Designing a minibinder against a DUF952 domain-containing protein

The surface that the binder covered on its target, a DUF952 domain-containing protein, was assembled from helices, strands and loops. It offered an aromatic patch formed by adjacent tyrosine and phenylalanine residues, along with charged side chains and backbone groups available for hydrogen bonding. The binder was a 63-residue protein with three helices.

Target sequence: MAATSKTAFKILSADQWAEWQKTGTFAGASIDLTDGYIHLSTAQTAGETFEKYFAGQQNLVVVEVDLAQLGDAIKWEPSRGGALFPHVYGSIPSNAVLRSWDKVDSQLFETLLKDSA

Starting binder sequence: GPFLAPLSEKQMRNAIQHLRKGEPIDEAPAIRLDAMEKARGSLSARKRALLDELMREIEKARR

Folding the sequences together gives this model.
Amino acid sequence: MAATSKTAFKILSADQWAEWQKTGTFAGASIDLTDGYIHLSTAQTAGETFEKYFAGQQNLVVVEVDLAQLGDAIKWEPSRGGALFPHVYGSIPSNAVLRSWDKVDSQLFETLLKDSA
Amino acid sequence: GPFLAPLSEKQMRNAIQHLRKGEPIDEAPAIRLDAMEKARGSLSARKRALLDELMREIEKARR
Repeated sequence: MAATSKTAFKILSADQWAEWQKTGTFAGASIDLTDGYIHLSTAQTAGETFEKYFAGQQNLVVVEVDLAQLGDAIKWEPSRGGALFPHVYGSIPSNAVLRSWDKVDSQLFETLLKDSA
Repeated sequence: GPFLAPLSEKQMRNAIQHLRKGEPIDEAPAIRLDAMEKARGSLSARKRALLDELMREIEKARR
């Protein structure tokens, strides 16, 4: 799989998604703000992250982001293990959002990843 | 980009509190939590206790 892709995913709370829609931009979740960049996931890594750490949690939203809309703010950087992950240095405008899904559980997440290709 | 550090004690406490309120945690990189579990013997006693508590809350939500 190529290290870079045209889209990437963010797992959010319903409250975070509502605020993003209200303000028109997403500045990052708590850990993104601490790290200084917004963490996104590829289709492959998003599924693994969801199953291991998010399955069963309520009020989850998944957002698919068009990385072309982010220009130089998007950077593909190595994480522990060496694989490149998409990071956003800046905020994400609402017009970069391709699709969103609410009330996401494991079954819906697996389906949306297959359909996003 | 910056090397991903292990979660801090504050970050773990915040995640635990979210789960106890029925709210989802922030998206933590799975690698960060996975790496902490694999290297748990090198964590301080306080961080190990917090990691165990966080993983219990994640598992409760899974059920």

All structures here were computed, and every statement about binding is a prediction drawn from a modeled interface, not a measurement. Each mutant was made from, and compared with, the best design so far, called the reference. Target residues are marked as such; all others belong to the binder.

1. G1Q+I25L+E27N was predicted to impair binding severely. In the reference, E27 formed a salt bridge with target K10 and a hydrogen bond to the backbone of target I11, while I25 lay against target F54. The mutant had no reliable bound pose. Loss of the E27 charge was a plausible cause, although the edits could not be separated.

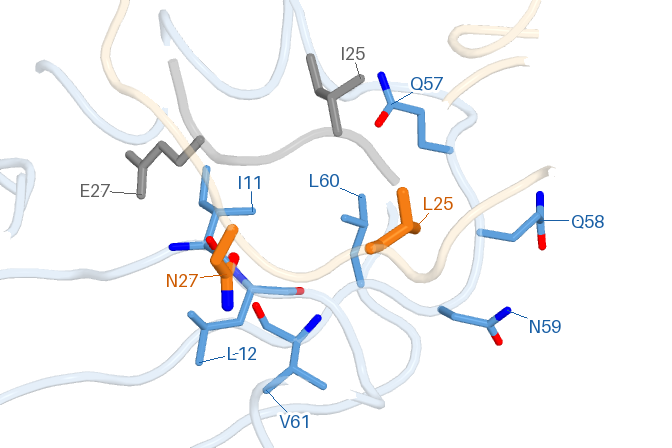
E27N and I25L are overlaid on the reference pose near target I11, Q57 and L60, with old side chains gray, new ones orange and target residues blue. The close-ups each come from a single predicted structure, whose polar contacts are dashed; the text goes by what most predictions agree on, which may be fewer bonds.

2. With Q11F+P24L+A28L, computed binding went down sharply. P24 had rested against target S13 and L60, whereas Q11 and A28 only grazed the surface. The mutant could not be placed with confidence, perhaps because the loop lost its rigid proline or the larger side chains lacked room.

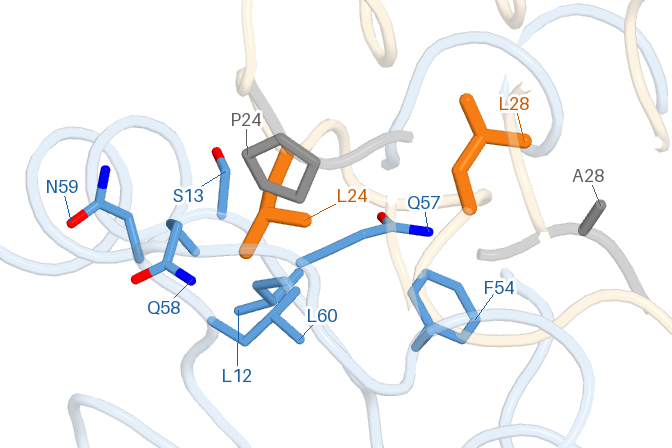
P24L and A28L are overlaid on the reference pose beside target S13, F54 and L60.

3. A35Q+R62T was computed to be highly unfavorable. A35 had touched target R80, and R62 had donated hydrogen bonds to the backbone of target E51 and K52. Threonine was probably too short to replace that reach, but no dependable model of the new contacts emerged.

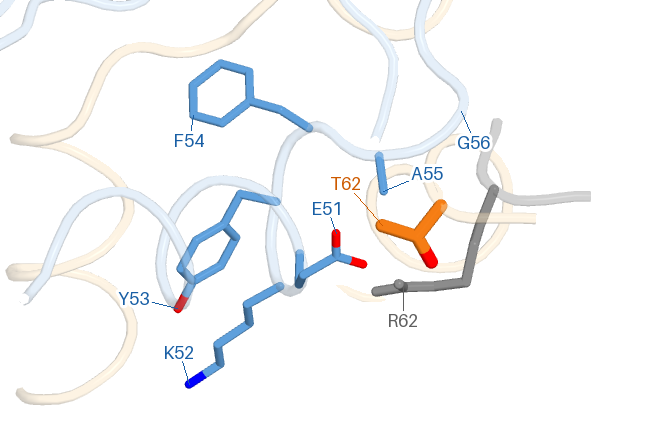
R62T is shown with the target segment from E51 to G56.

4. P2L+A30M was expected to reduce affinity greatly. P2 was peripheral, but the methyl group of A30, in the second helix, fitted against target T49 and Y53. The mutant's position was uncertain, and methionine may have been too large for this close approach.

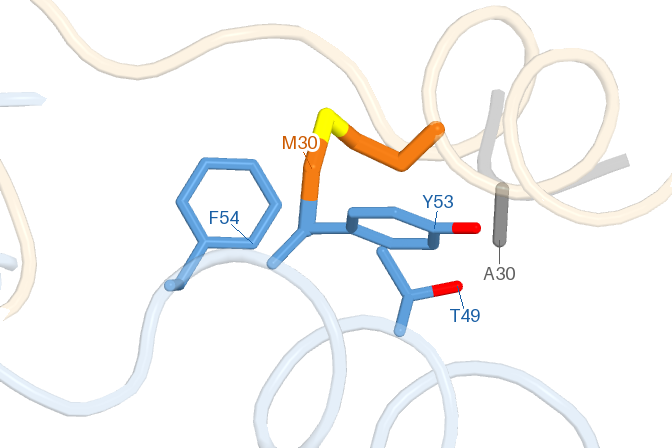
A30M is shown with target T49, Y53 and F54.

5. Computed binding fell steeply for L19F+L33E+A61V. L19 had contacted target Q57, and L33 had joined M55 and I58 around target Y53. No convincing complex was obtained. Placing a carboxylate in that hydrophobic cluster was a likely liability.

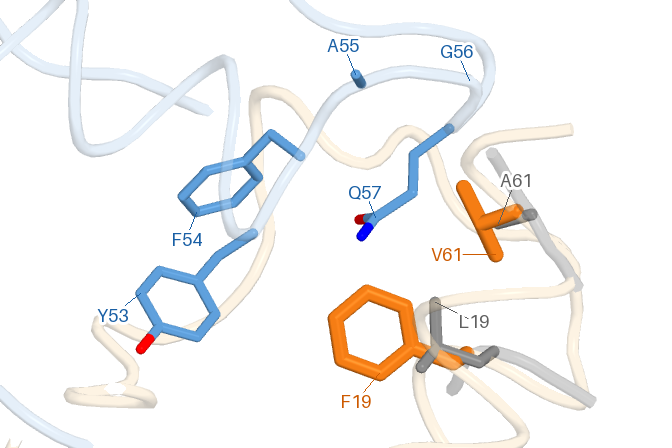
A61V and L19F are superimposed on the reference pose near target A55, G56 and Q57.

6. D26V+E27M+L33Q was predicted to impair binding strongly. The edits removed the side chains that linked D26 to target Q16 and E27 to target K10, and put a polar amide in place of the leucine at target Y53. Any of these changes might have explained why the binder found no well-defined pose.

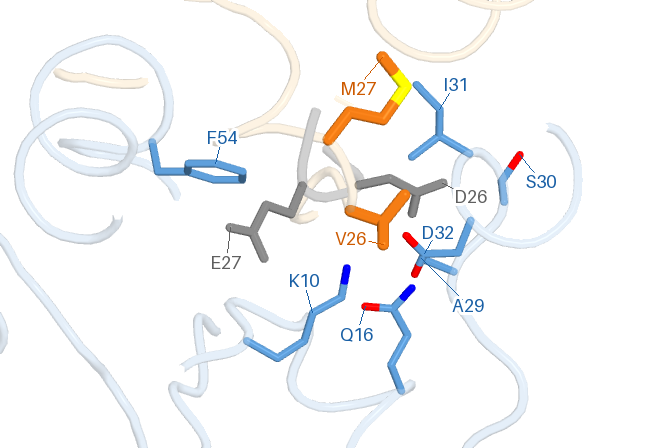
D26V and E27M are superimposed on the reference pose near target K10, Q16, S30 and F54.

7. A large reduction in affinity was expected from L4K+A30K. L4 had lain loosely near target R80, where lysine might be repelled. At position 30, a long, charged side chain replaced a closely fitted methyl group. Both explanations remained inferences, since the new interface could not be modeled reliably.

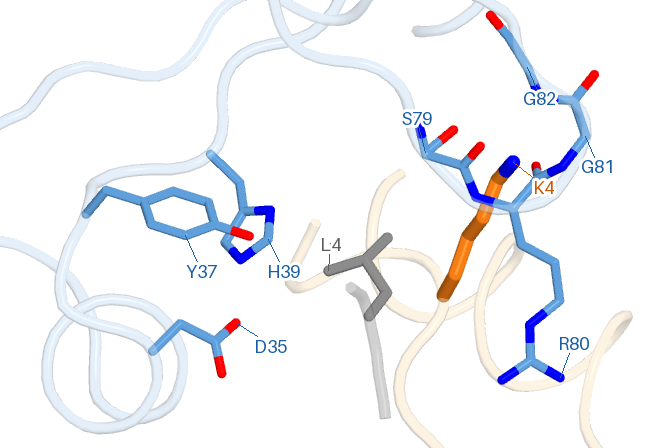
L4K is overlaid on the reference pose beside target D35, Y37, S79 and R80.

8. I31P+R32K+L33M was computed to be very unfavorable. These consecutive residues had supplied contact with target F85, a salt bridge to target D35 and contact with target Y53, respectively. Proline may have distorted the second helix that carried them, though no trustworthy pose was available to confirm it.

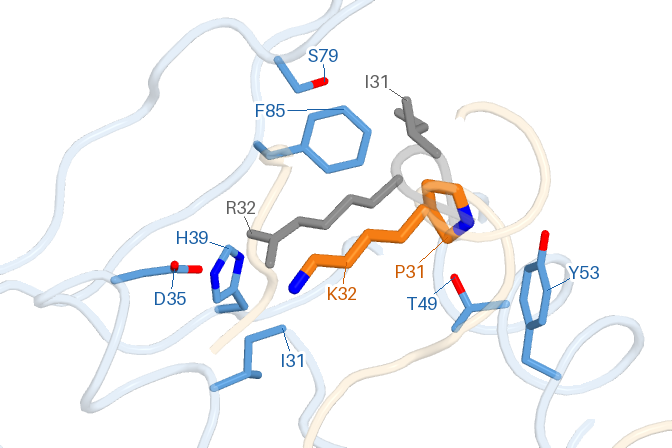
R32K and I31P are overlaid on the reference pose near target D35, H39 and F85.

9. For L7Y+I25Y+I58F, computed binding went far down. The original aliphatic side chains had met target I31, F54 and Y53, respectively. The mutant's placement was unresolved, suggesting that bulky rings did not fit at one or more of these hydrophobic sites.

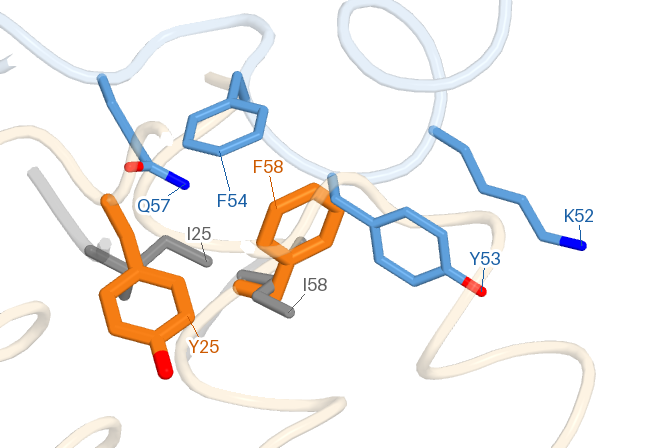
I25Y and I58F are superimposed on the reference pose beside target Y53, F54 and Q57.

10. L33V+A35D+A61L was expected to reduce affinity drastically. L33 had reached target Y53, and A35 had adjoined target R80. Valine is shorter than leucine and less suited to a helix, which may have mattered, but the mutant gave no credible interface to inspect.

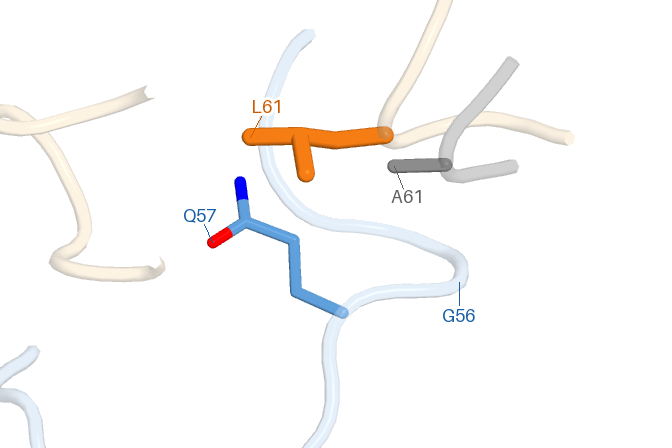
A61L is shown with target G56 and Q57.

11. L19F+A30I+R32W was predicted to impair binding greatly. Tryptophan could not preserve the R32 salt bridge to target D35, and isoleucine added bulk beside target T49 and Y53. As with methionine and lysine at position 30, no clear pose emerged, which was consistent with a need for a small residue there.

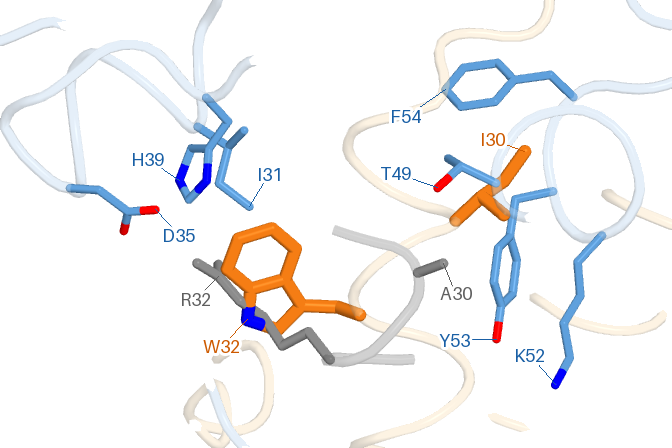
R32W and A30I are overlaid on the reference pose near target D35, T49 and Y53.

12. Computed binding dropped sharply with I25T+E27V+R32K. The edits reduced the hydrophobic surface offered to target F54, removed the acid that paired with target K10 and shortened the basic side chain facing target D35. Without a secure pose, the contribution of each remained unknown.

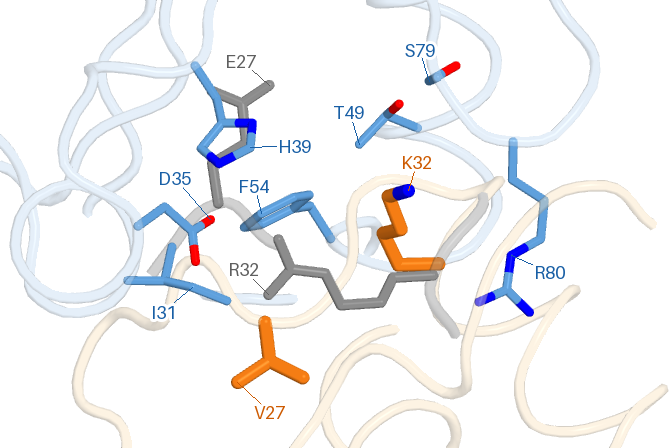
E27V and R32K are superimposed on the reference pose near target D35, H39 and F54.

13. G1A+D26G+A35G was computed to be strongly unfavorable. D26, just ahead of the second helix, had formed hydrogen bonds with target Q16 and the backbone of target S30. The mutant's binding mode was undetermined; glycine at 26 may have both removed an anchor and loosened the loop. The starting design was still the reference.

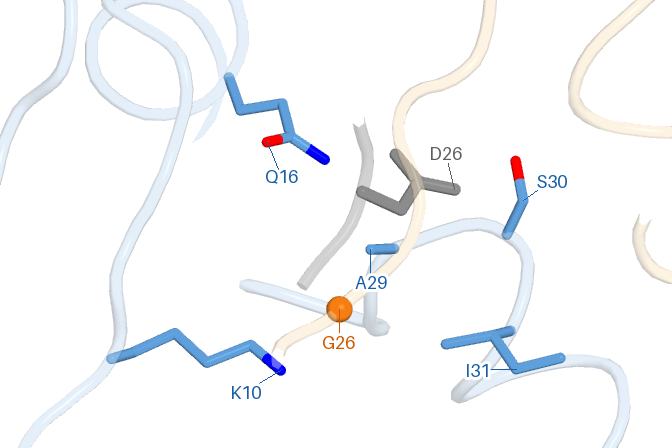
D26G is shown with target Q16, A29 and S30.

14. L4D+A61V was predicted to improve binding. Where L4 had only skimmed the surface, D4 lay against target R80 and hydrogen-bonded to its backbone, placing an acid beside a basic residue. The larger V61 reached target G56 and Q57, and F3 gained contacts with target Y37, E77 and P78. These gains apparently outweighed the loss of the E27 salt bridge and of P29 contact with target H39. A61V had also appeared in mutant 5, so its own contribution was unclear. Both edits were carried into the new reference.

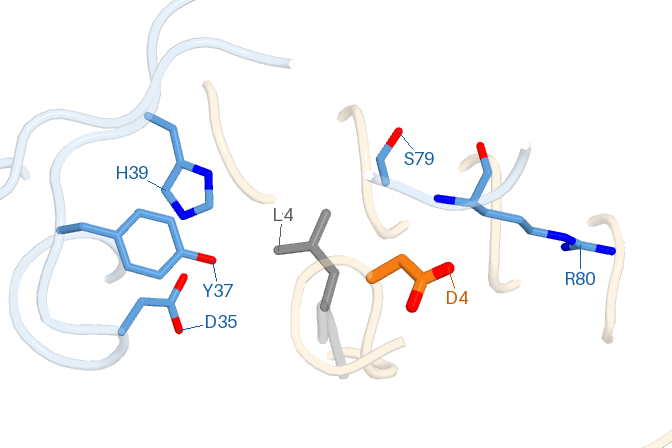
L4D is shown with target Y37, S79 and R80.

15. With A28G+P29V+A35G, computed binding went up by a large margin. G28 largely gave up contact with target I31 and H39, G35 lost a backbone hydrogen bond to target R80, and V29 touched target I31 as proline had. These local contacts did not explain the gain. Elsewhere, E27 recovered its salt bridge with target K10, D26 reached target I31, and the F3 backbone bonded to target S79, although D4, Q11 and K38 lost some packing. The edits may have let the second helix settle more favorably. This mutant became the reference, which also argued against blaming A35G alone for mutant 13.

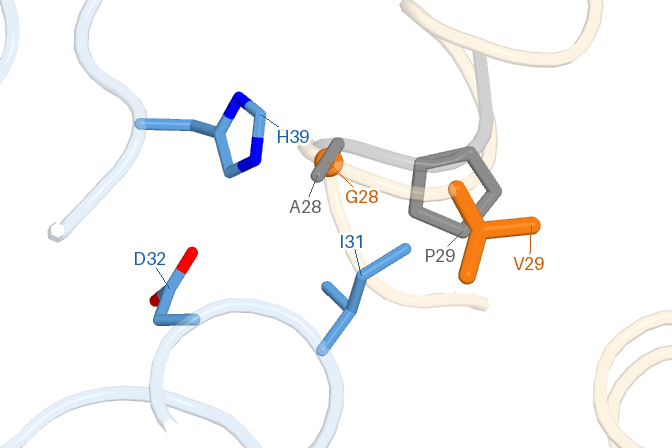
A28G and P29V are shown with target I31, D32 and H39.

16. D26E+E37D+I58S was expected to reduce affinity. E26 bonded to the backbone of target S30 and I31 but lost the hydrogen bond to target Q16, so retaining the charge did not retain the geometry. S58 scarcely reached target Y53, against which isoleucine had packed, and position 37 remained marginal. The changes at 26 and 58 were the likelier causes, and the reference was retained.

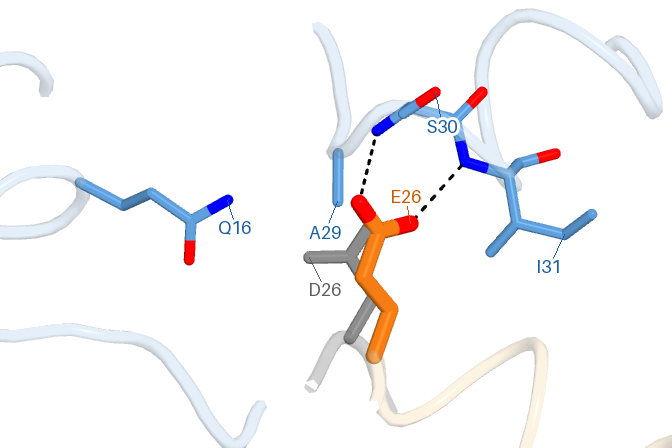
D26E is shown with target Q16, A29, S30 and I31.

17. F3M+A5E left computed binding essentially unchanged. M3 kept contact with target P78 and H87 and lay against target S79, but lost the backbone hydrogen bond there and the contacts with target Y37 and E77. E5 only brushed target R80. A flexible hydrophobic side chain thus seemed an adequate substitute for the ring, but neither edit was kept.

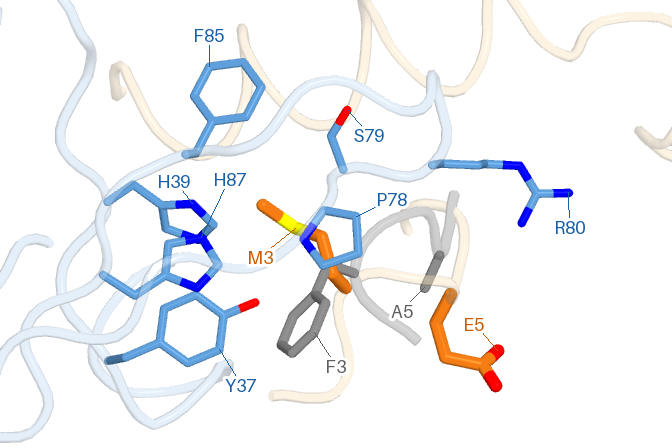
F3M and A5E are shown with target Y37, P78, S79, R80 and H87.

18. F3V+E27W was computed to be unfavorable. The smaller V3 no longer reached target Y37, E77 or P78. W27 spread across a broad patch including target I11, H39, T49 and F54, but gave up the salt bridge to target K10 and the hydrogen bonds to target I11 and S41. D26 also exchanged target Q16 for target K10, coming close to the like charge of target D32. The added packing apparently did not repay these losses, and the edits were discarded.

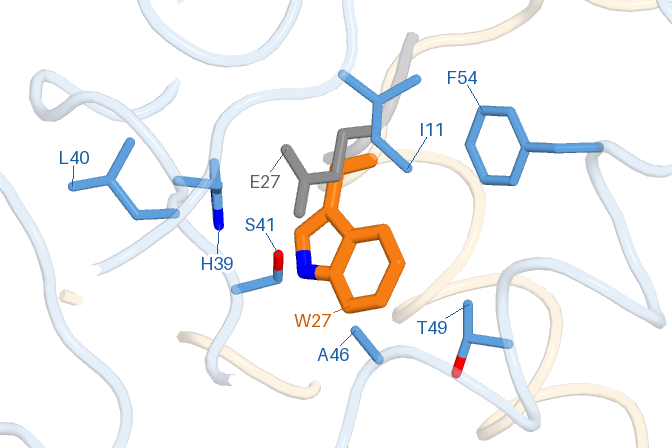
E27W is shown with target I11, H39, S41, T49 and F54.

The best design overall was mutant 15, which carried L4D+A28G+P29V+A35G+A61V. It had a confidently modeled interface and was predicted to bind far better than the starting design.

Final binder sequence: GPFDAPLSEKQMRNAIQHLRKGEPIDEGVAIRLDGMEKARGSLSARKRALLDELMREIEKVRR

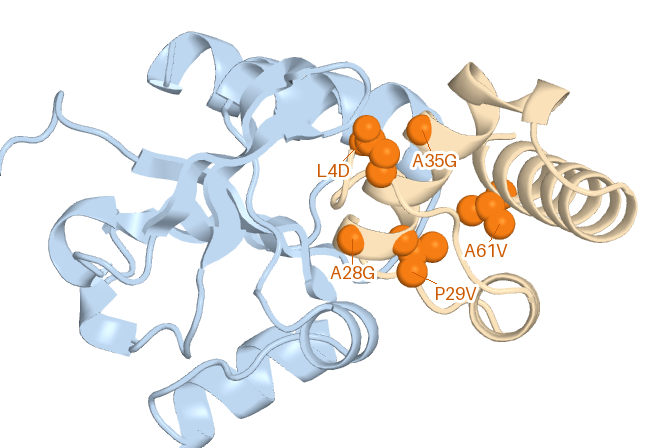
The whole final complex is shown with the target pale blue, the binder pale orange and the side chains that differ from the start as orange spheres.

Because edits were always made in groups, the preferences of individual positions are inferences. The predictions favored a hydrophobic center, with I25, A30, L33, M55 and I58 covering target Y53 and F54 and the binder's I31 meeting target F85. Around it they favored polar side chains of matching charge and length: D26 for target Q16, E27 for target K10, R32 for target D35, D34 for target K52, and R62 for the backbone of target E51 and K52.

At the edges, the favored design had a sizable hydrophobic residue at 3 near target P78 and H87, aspartate at 4 beside target R80, and valine at 61 against target G56 and Q57. Glycines at 28 and 35 together with valine at 29 gave the largest computed gain. The predictions disfavored combinations that enlarged A30, replaced D26 or E27, put proline at 31, substituted R32 or R62, or exchanged the aliphatic residues over the target's aromatic patch for polar or aromatic ones.